The target was a plasmid stabilization protein from Thermoanaerobacteraceae.

Target sequence: MRTCSKMYKVKLAKEAVKFTEKCNSNTKEKIKEAIEKIAQSPYVGKNIKKLKDKFPPLYRYRVGNIRIIYQIQKGEKIIFIVTIGYRGDVYK

Starting binder sequence: SINFSPEIERLAGEFLKAIKAGAPESEIKKAGAKLFNEIKKEFGLSDEIVQGMYEQYYDEGKDMSREQMLNDMRSIVPDIIEENQ

A model of the two together, with the target as the first chain:
């Protein structure tokens, strides 16, 4: 059935957890679905962009006006969600 | 760092041109298939990755130059190849 290449574990930074906890249930569900999609295929996709930052590389997943910023810890197969916030607020 | 063939560079231009012209989605999809299937063949990518690349650049291509798209893919494709071993 699955899927060998899609076994990323997900860890959320404290601030990402706090942002999610403040969201209404529709938004929480959209964030949950986005995180599941990131864990399945984190490098490319409709809402995914690699940020042109320095080191380490960061990626962004777009959910309406919300941005999920994550790092791919390739050797450990971990998606680390660095922050979740509104557009413009997360790029600092 | 990877280099794209002249054919891939030309096809990227055609793909972005179709997007920026507001061509029908079927026309943009054909241009994308030519581009990303050539990239797939050259670098051994999966169909899943190719579809993800199409969806990403279909969404973002209106705001990219050809060189920006090529540079973006140069930064991403090596990571994908290493992931797939």
């Amino acid at each position: 059935m699955r899927t060998c290449s899609k076994m990323y574990k997900v860890k959320l930074a404290k601030e990402a957890v706090k942002f999610t906890e403040k969201c209404n249930s529709n938004t929480k569900e959209k964030i949950k679905e986005a995180i599941e999609k990131i864990a399945q295929s984190p490098y490319v996709g409709k809402n995914i962009k690699k940020l042109k930052d320095k080191f380490p590389p960061l990626y962004r997943y777009r959910v309406g006006n919300i941005r999920i910023i994550y790092q791919i810890q390739k050797g450990e197969k971990i998606i680390f969600i660095v922050t979740i916030g509104y557009r413009g607020d997360v790029y600092k | 760092s990877i280099n794209f063939s002249p054919e891939i560079e030309r096809l990227a231009g055609e793909f972005l041109k179709a997007i920026k012209a507001g061509a029908p989605e079927s026309e943009i999809k054909k241009a994308g298939a030519k581009l990303f299937n050539e990239i797939k063949k050259e670098f051994g990518l999966s169909d899943e990755i190719v579809q993800g690349m199409y969806e990403q650049y279909y969404d973002e291509g209106k705001d990219m130059s050809r060189e920006q798209m090529l540079n973006d893919m140069r930064s991403i494709v090596p990571d994908i190849i290493e992931e797939n071993q």

Every structure and outcome here came from computational prediction, and none was measured at the bench.

## Variant 1: I49V

I49V trimmed a residue on the binder's helix 3 that rested against target V44. Predicted binding deteriorated, and the starting design remained the parent, the best design so far. Valine only grazed V44, so losing one carbon probably cost a useful hydrophobic contact.

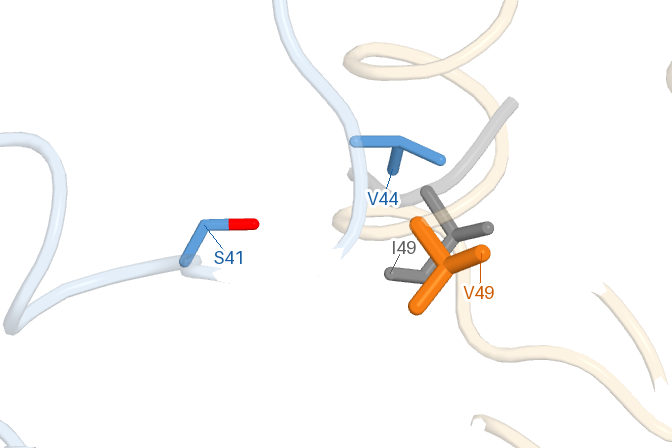
I49V near target S41 and V44, with the old side chain gray, the new one orange and target residues blue. In every panel, a dashed line is a polar contact in that particular model; the description keeps to bonds found in a majority of the models.

## Variant 2: I76V+E83D

I76V+E83D shortened two side chains on helix 4. Binder I76 had leaned on target K50, while E83 packed and hydrogen-bonded with target Y8 and Y43 and formed a salt bridge with K77. Modelling suggested much poorer binding. No reliable bound arrangement emerged, so the loss could not be traced to either edit.

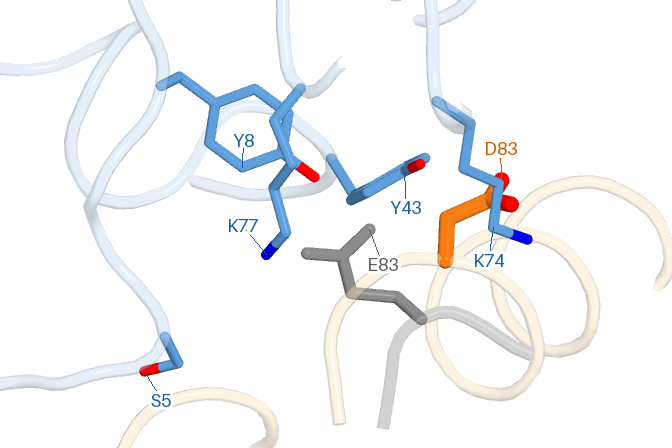
E83D overlaid on the parent's pose, near target Y8, Y43 and K77.

## Variant 3: E60H+E82L

E60H+E82L replaced the binder glutamates that formed salt bridges with target R60 and K74, respectively. Carrying these edits, the binder was predicted to be weaker than the parent. Histidine and leucine only brushed those partners. Binder D59 gained contact with target K46, while binder E83 stopped packing against target Y8. Removing negative charge opposite a basic surface may have hurt, though neither edit was tried alone.

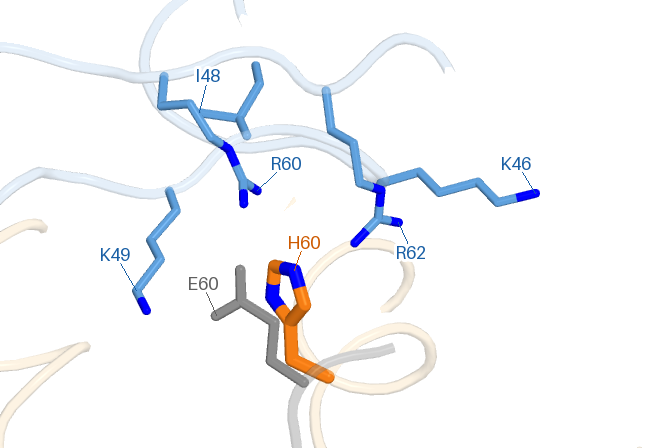
E60H among target K46, I48, K49, R60 and R62.

## Variant 4: M53R+E83D

M53R+E83D put arginine where the binder's methionine met target V44, and shortened the acid facing target Y8, Y43 and K77. This variant was computed to be a far worse binder than the parent. Its placement was uncertain. A positive charge against a nonpolar valine, on an already basic surface, was a plausible but unproven cause.

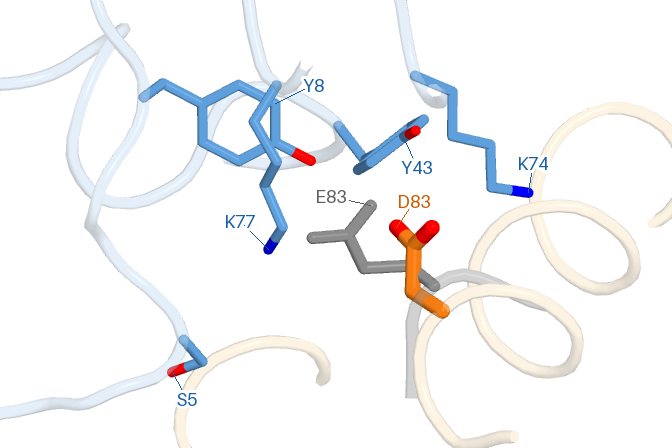
E83D superimposed on the parent's pose, beside target Y8, Y43, K74 and K77.

## Variant 5: E48D+D79W

In E48D+D79W, the first edit altered a residue that only skimmed target K6 and S41. The second replaced an aspartate that lay against target Y43, paired with K50 and hydrogen-bonded to Y59. Predicted affinity was severely compromised. No dependable complex was found, but D79W seemed the likelier cause, since a bulky, neutral ring cannot reproduce a carboxylate's salt bridge.

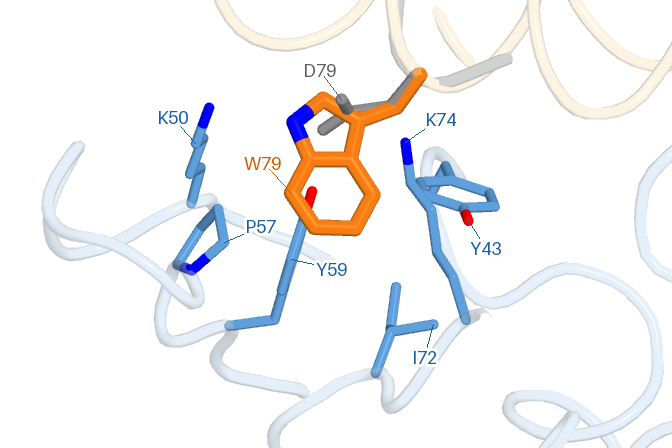
D79W with target Y43, K50, Y59 and K74.

## Variant 6: D72E+E82A

D72E+E82A lengthened a helix 4 acid that scarcely reached target K50 and removed the one paired with target K74. With these edits, the binder was predicted to hold the target more firmly, and it became the parent.

Binder E72 lay loosely near target K49 and K50, A82 made no lasting contact, and binder S75 gained a hydrogen bond to target K50. These small shifts did not fully explain the gain, but the salt bridge from position 82 was evidently dispensable.

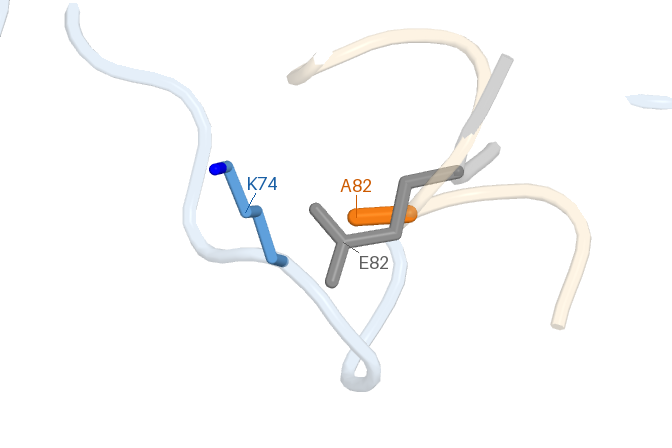
E82A beside target K74.

## Variant 7: I49D+E83D

I49D+E83D made the binder's isoleucine against target V44 acidic, and shortened the glutamate bonded to target Y8 and Y43. Predicted binding deteriorated sharply relative to the new parent. The binder could not be placed with confidence. Setting a carboxylate against valine could carry a desolvation cost, although this pair did not isolate that effect.

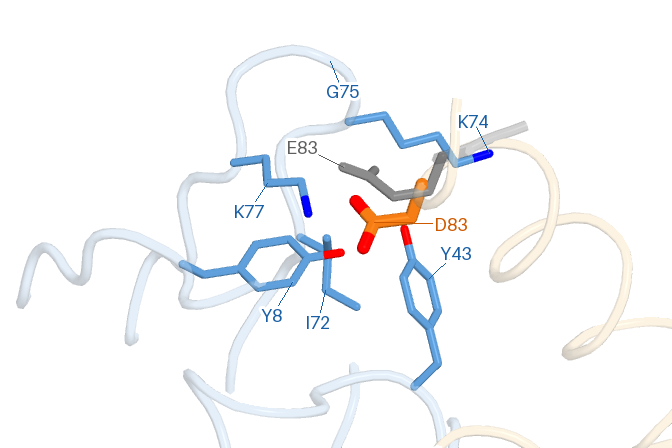
E83D overlaid on the parent's pose, near target Y8, Y43, G75 and K77.

## Variant 8: E48N+E83D

E48N+E83D neutralized a binder residue at the fringe of target Q40 and S41, and again shortened the glutamate on target Y8 and Y43. Modelling suggested better binding, and both edits were carried forward.

Binder N48 remained peripheral. D83 kept the tyrosine contacts, packed against target K74 and K77, formed a salt bridge with K77 and hydrogen-bonded to the backbone of G75. Its own backbone also bonded to K77. Elsewhere, binder E55 eased away from target K46. The richer network around D83 offered a plausible explanation, though credit belonged to the pair. It also suggested that earlier losses involving E83D depended on the accompanying edits.

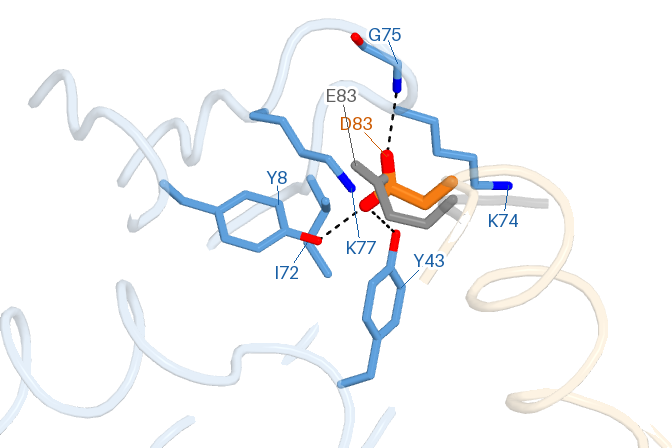
E83D among target Y8, Y43, K74, G75 and K77.

## Variant 9: E55P+I76M

E55P+I76M put proline at a helix 3 position that lightly touched target K46, and methionine where isoleucine met target V44 and K50. Carrying both, the binder was expected to be far weaker than the parent. P55 settled against target K46, while M76 kept V44 but lost K50. Proline, which lacks the backbone hydrogen that helices use for bonding, may have strained the helix, and the lost lysine contact may also have mattered.

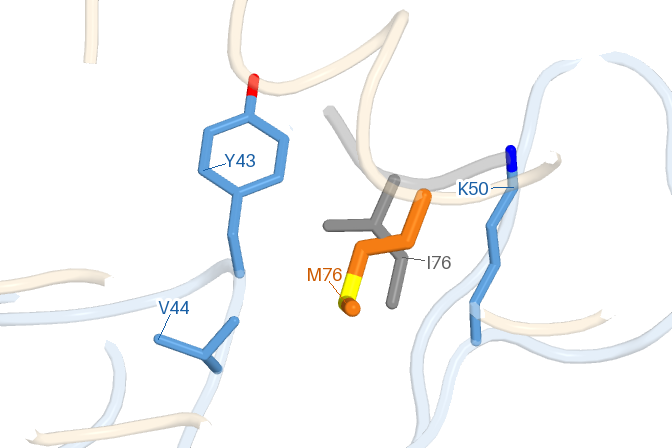
I76M near target Y43, V44 and K50.

## Variant 10: I80M

I80M exchanged a branched helix 4 side chain, which rested on target Y43, for a longer and more flexible one. This variant was predicted to be a better binder than the parent and replaced it. M80 reached both Y43 and V44 on the target, while binder I49 and I76 ceased packing against V44. Methionine's reach probably let it cover this hydrophobic patch more effectively.

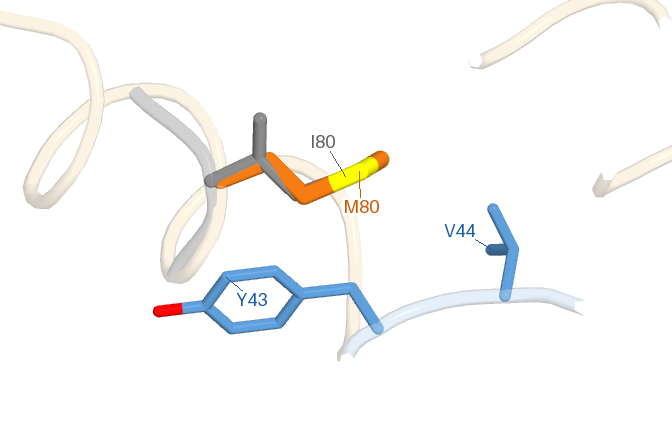
I80M beside target Y43 and V44.

## Variant 11: E55W+Q56W

E55W+Q56W placed neighboring tryptophans on helix 3. Binder E55 had lain against target K46 in this parent, while Q56 sat on target G45 and hydrogen-bonded to the backbone of G45 and I48. Computed affinity fell steeply. There was no trustworthy pose to inspect. Glutamine's amide can both donate and accept hydrogen bonds, and losing it while adding so much bulk probably spoiled the fit.

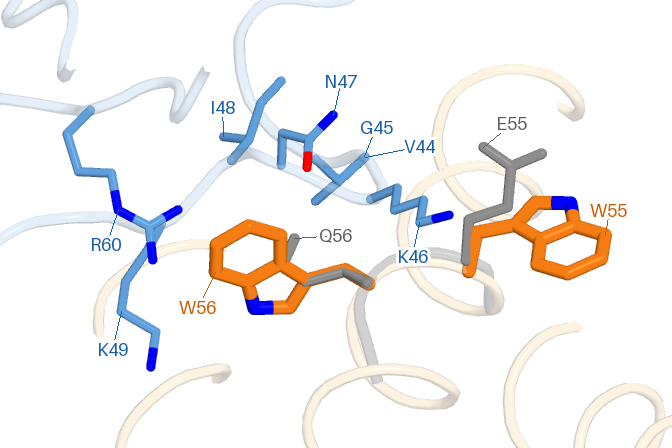
E55W+Q56W superimposed on the parent's pose, near target G45, K46 and I48.

## Variant 12: Q56R+E60R

Q56R+E60R replaced the same backbone-binding glutamine along with binder E60, which now paired with target K49. With these arginines, the binder was predicted to hold the target far less firmly. Its position was unresolved. Repulsion from the target's lysines and disruption of the backbone hydrogen bonds were both reasonable explanations.

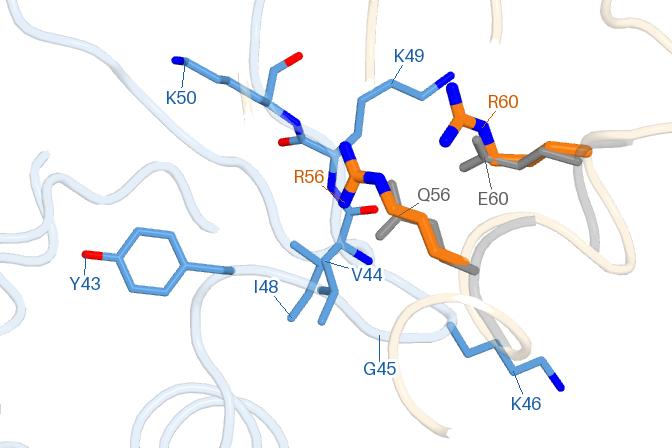
Q56R+E60R overlaid on the parent's pose, near target G45, K46, I48 and K49.

## Variant 13: I49D+M80I

I49D+M80I put a charge at a binder position now only grazing target V44, and reverted the methionine spanning target Y43 and V44. Predicted binding deteriorated greatly. D49 hardly met V44, and I80 reached only Y43, although binder N48 gained a hydrogen bond to the backbone of target Q40. The reversal presumably surrendered methionine's advantage, and the acid near V44 may have deepened the loss.

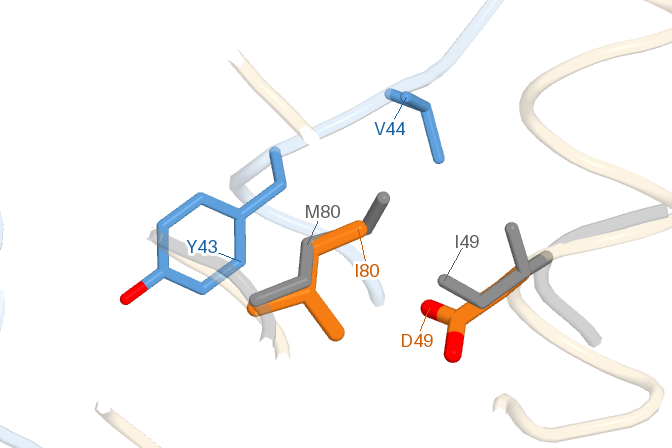
I49D+M80I with target Y43 and V44.

## Variant 14: E72M

E72M removed a binder carboxylate that, in this parent, formed a salt bridge with target K49. Modelling suggested much poorer binding. No convincing complex emerged, but this single edit showed that the position mattered. Methionine offers similar length without charge, which pointed to the pairing with K49 as the useful feature.

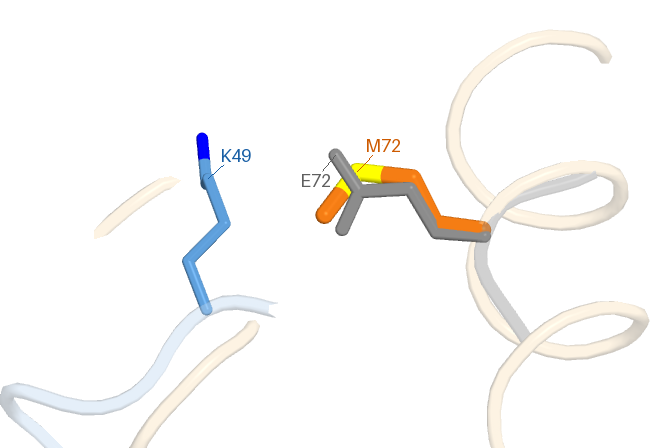
E72M superimposed on the parent's pose, beside target K49.

## Variant 15: G52I+I76N

G52I+I76N enlarged a binder glycine whose backbone hydrogen-bonded to that of target G45, and made the residue against target K50 polar. Carrying these edits, the binder was computed to be far weaker than the parent. It had no well-defined placement. Isoleucine may have prevented the backbones from approaching closely, and asparagine may have weakened the packing on K50.

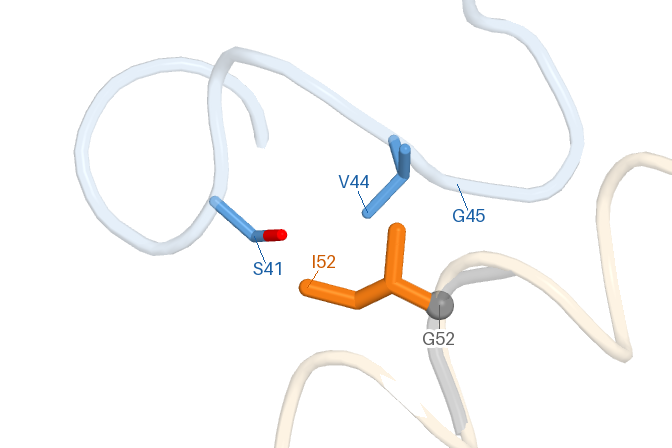
G52I overlaid on the parent's pose, near target S41, V44 and G45.

## Variant 16: Q56Y+S75D

Q56Y+S75D replaced the glutamine bonded to target G45 and I48, and the serine whose side chain and backbone both bonded to target K50. This variant was a far worse predicted binder than the parent. Its contacts could not be read reliably. As with the other large replacements for Q56, losing the amide was a likely factor, but a second edit again clouded the result.

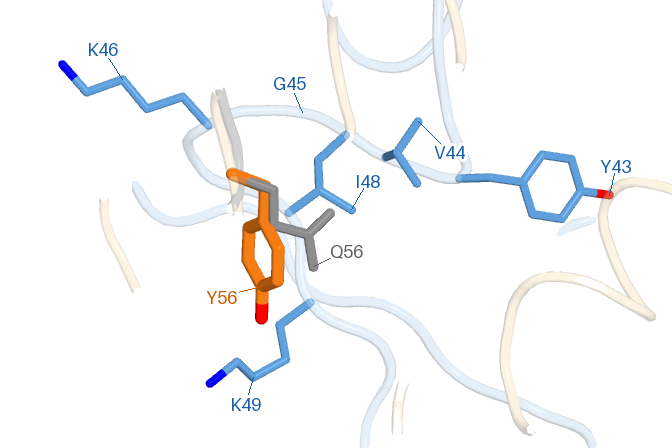
Q56Y superimposed on the parent's pose, near target G45, K46 and I48.

## Variant 17: I76D

I76D put an acid where the binder's isoleucine lay against target K50. Predicted affinity was badly compromised. The calculation gave no secure pose. Although aspartate can pair with a lysine's charged tip, most of a lysine side chain is hydrocarbon, and this position probably needed nonpolar packing.

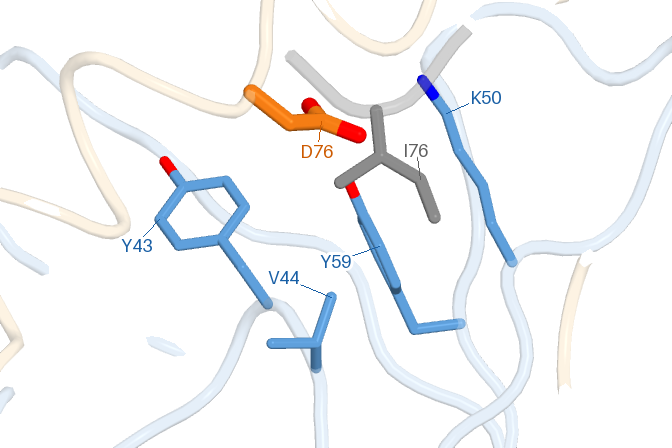
I76D among target Y43, V44, K50 and Y59.

## Variant 18: N48H

N48H introduced a ring at a binder position that only skirted target S41. With this edit, the binder was expected to hold the target about as firmly, and the parent was retained. H48 made only glancing contact with target K6 and S41, consistent with a tolerant position at the interface's edge.

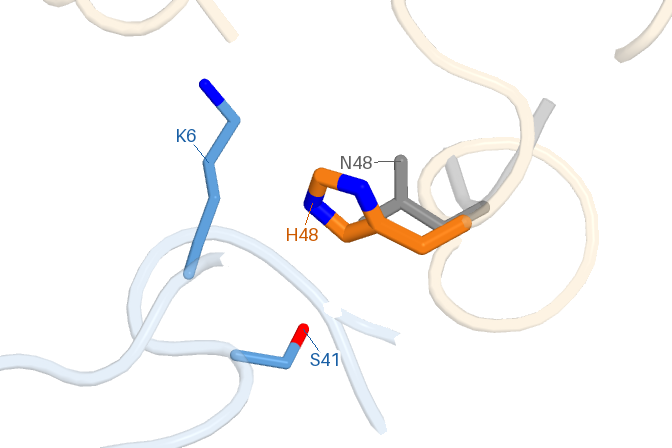
N48H near target K6 and S41.

## Variant 19: M53V

M53V shortened the helix 3 methionine resting against target V44. Predicted binding deteriorated sharply. V53 still met V44, binder I49 regained contact there, and binder D79 reached target P57. However, the binder lost the G52 backbone bond to target G45, the D59 salt bridge to target R62 and the D83 backbone bond to target K77. The short, branched valine may have changed how the binder sat, disturbing distant contacts.

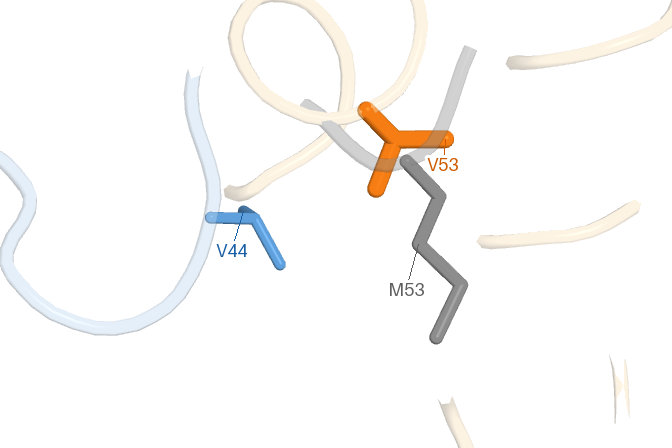
M53V beside target V44.

## The resulting design

The best design was variant 10, which carried E48N+D72E+I80M+E82A+E83D. It was predicted to bind far better than the start, with a confidently modelled interface.

Final binder sequence: SINFSPEIERLAGEFLKAIKAGAPESEIKKAGAKLFNEIKKEFGLSDNIVQGMYEQYYDEGKDMSREQMLNEMRSIVPDMIADNQ

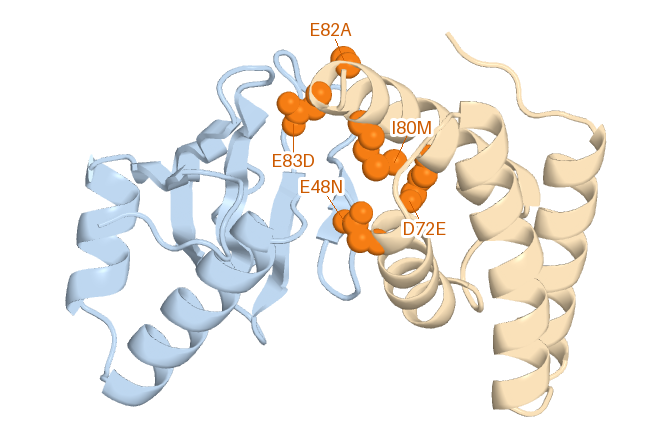
The whole final complex, with the target pale blue, the binder pale orange and side chains that differ from the start as orange spheres.

## What the predictions favored

The predictions favored hydrophobic cover over target Y43 and V44, supplied by binder M53 and M80, with I76 against target K50. Methionine outperformed the branched alternative at both 53 and 80. Nearby, tiny G52 and the amide of Q56 let the binder hydrogen-bond to the target's backbone, although neither was edited alone.

Around this core, the basic target surface favored acids. Binder D59 paired with target R62, binder E60 and E72 with target K49, binder D79 with target K50 and K74, and binder D83 with target K77. D79 and D83 also hydrogen-bonded to target tyrosines, and binder S75 to target K50. Binder positions 48 and 82 did not need their original charges.

The changes to avoid, judging partly from paired edits, were charges beside target V44, bulky replacements at binder positions 52, 56 and 79, polar residues at 76, proline within helix 3, and loss of the acids facing target K49.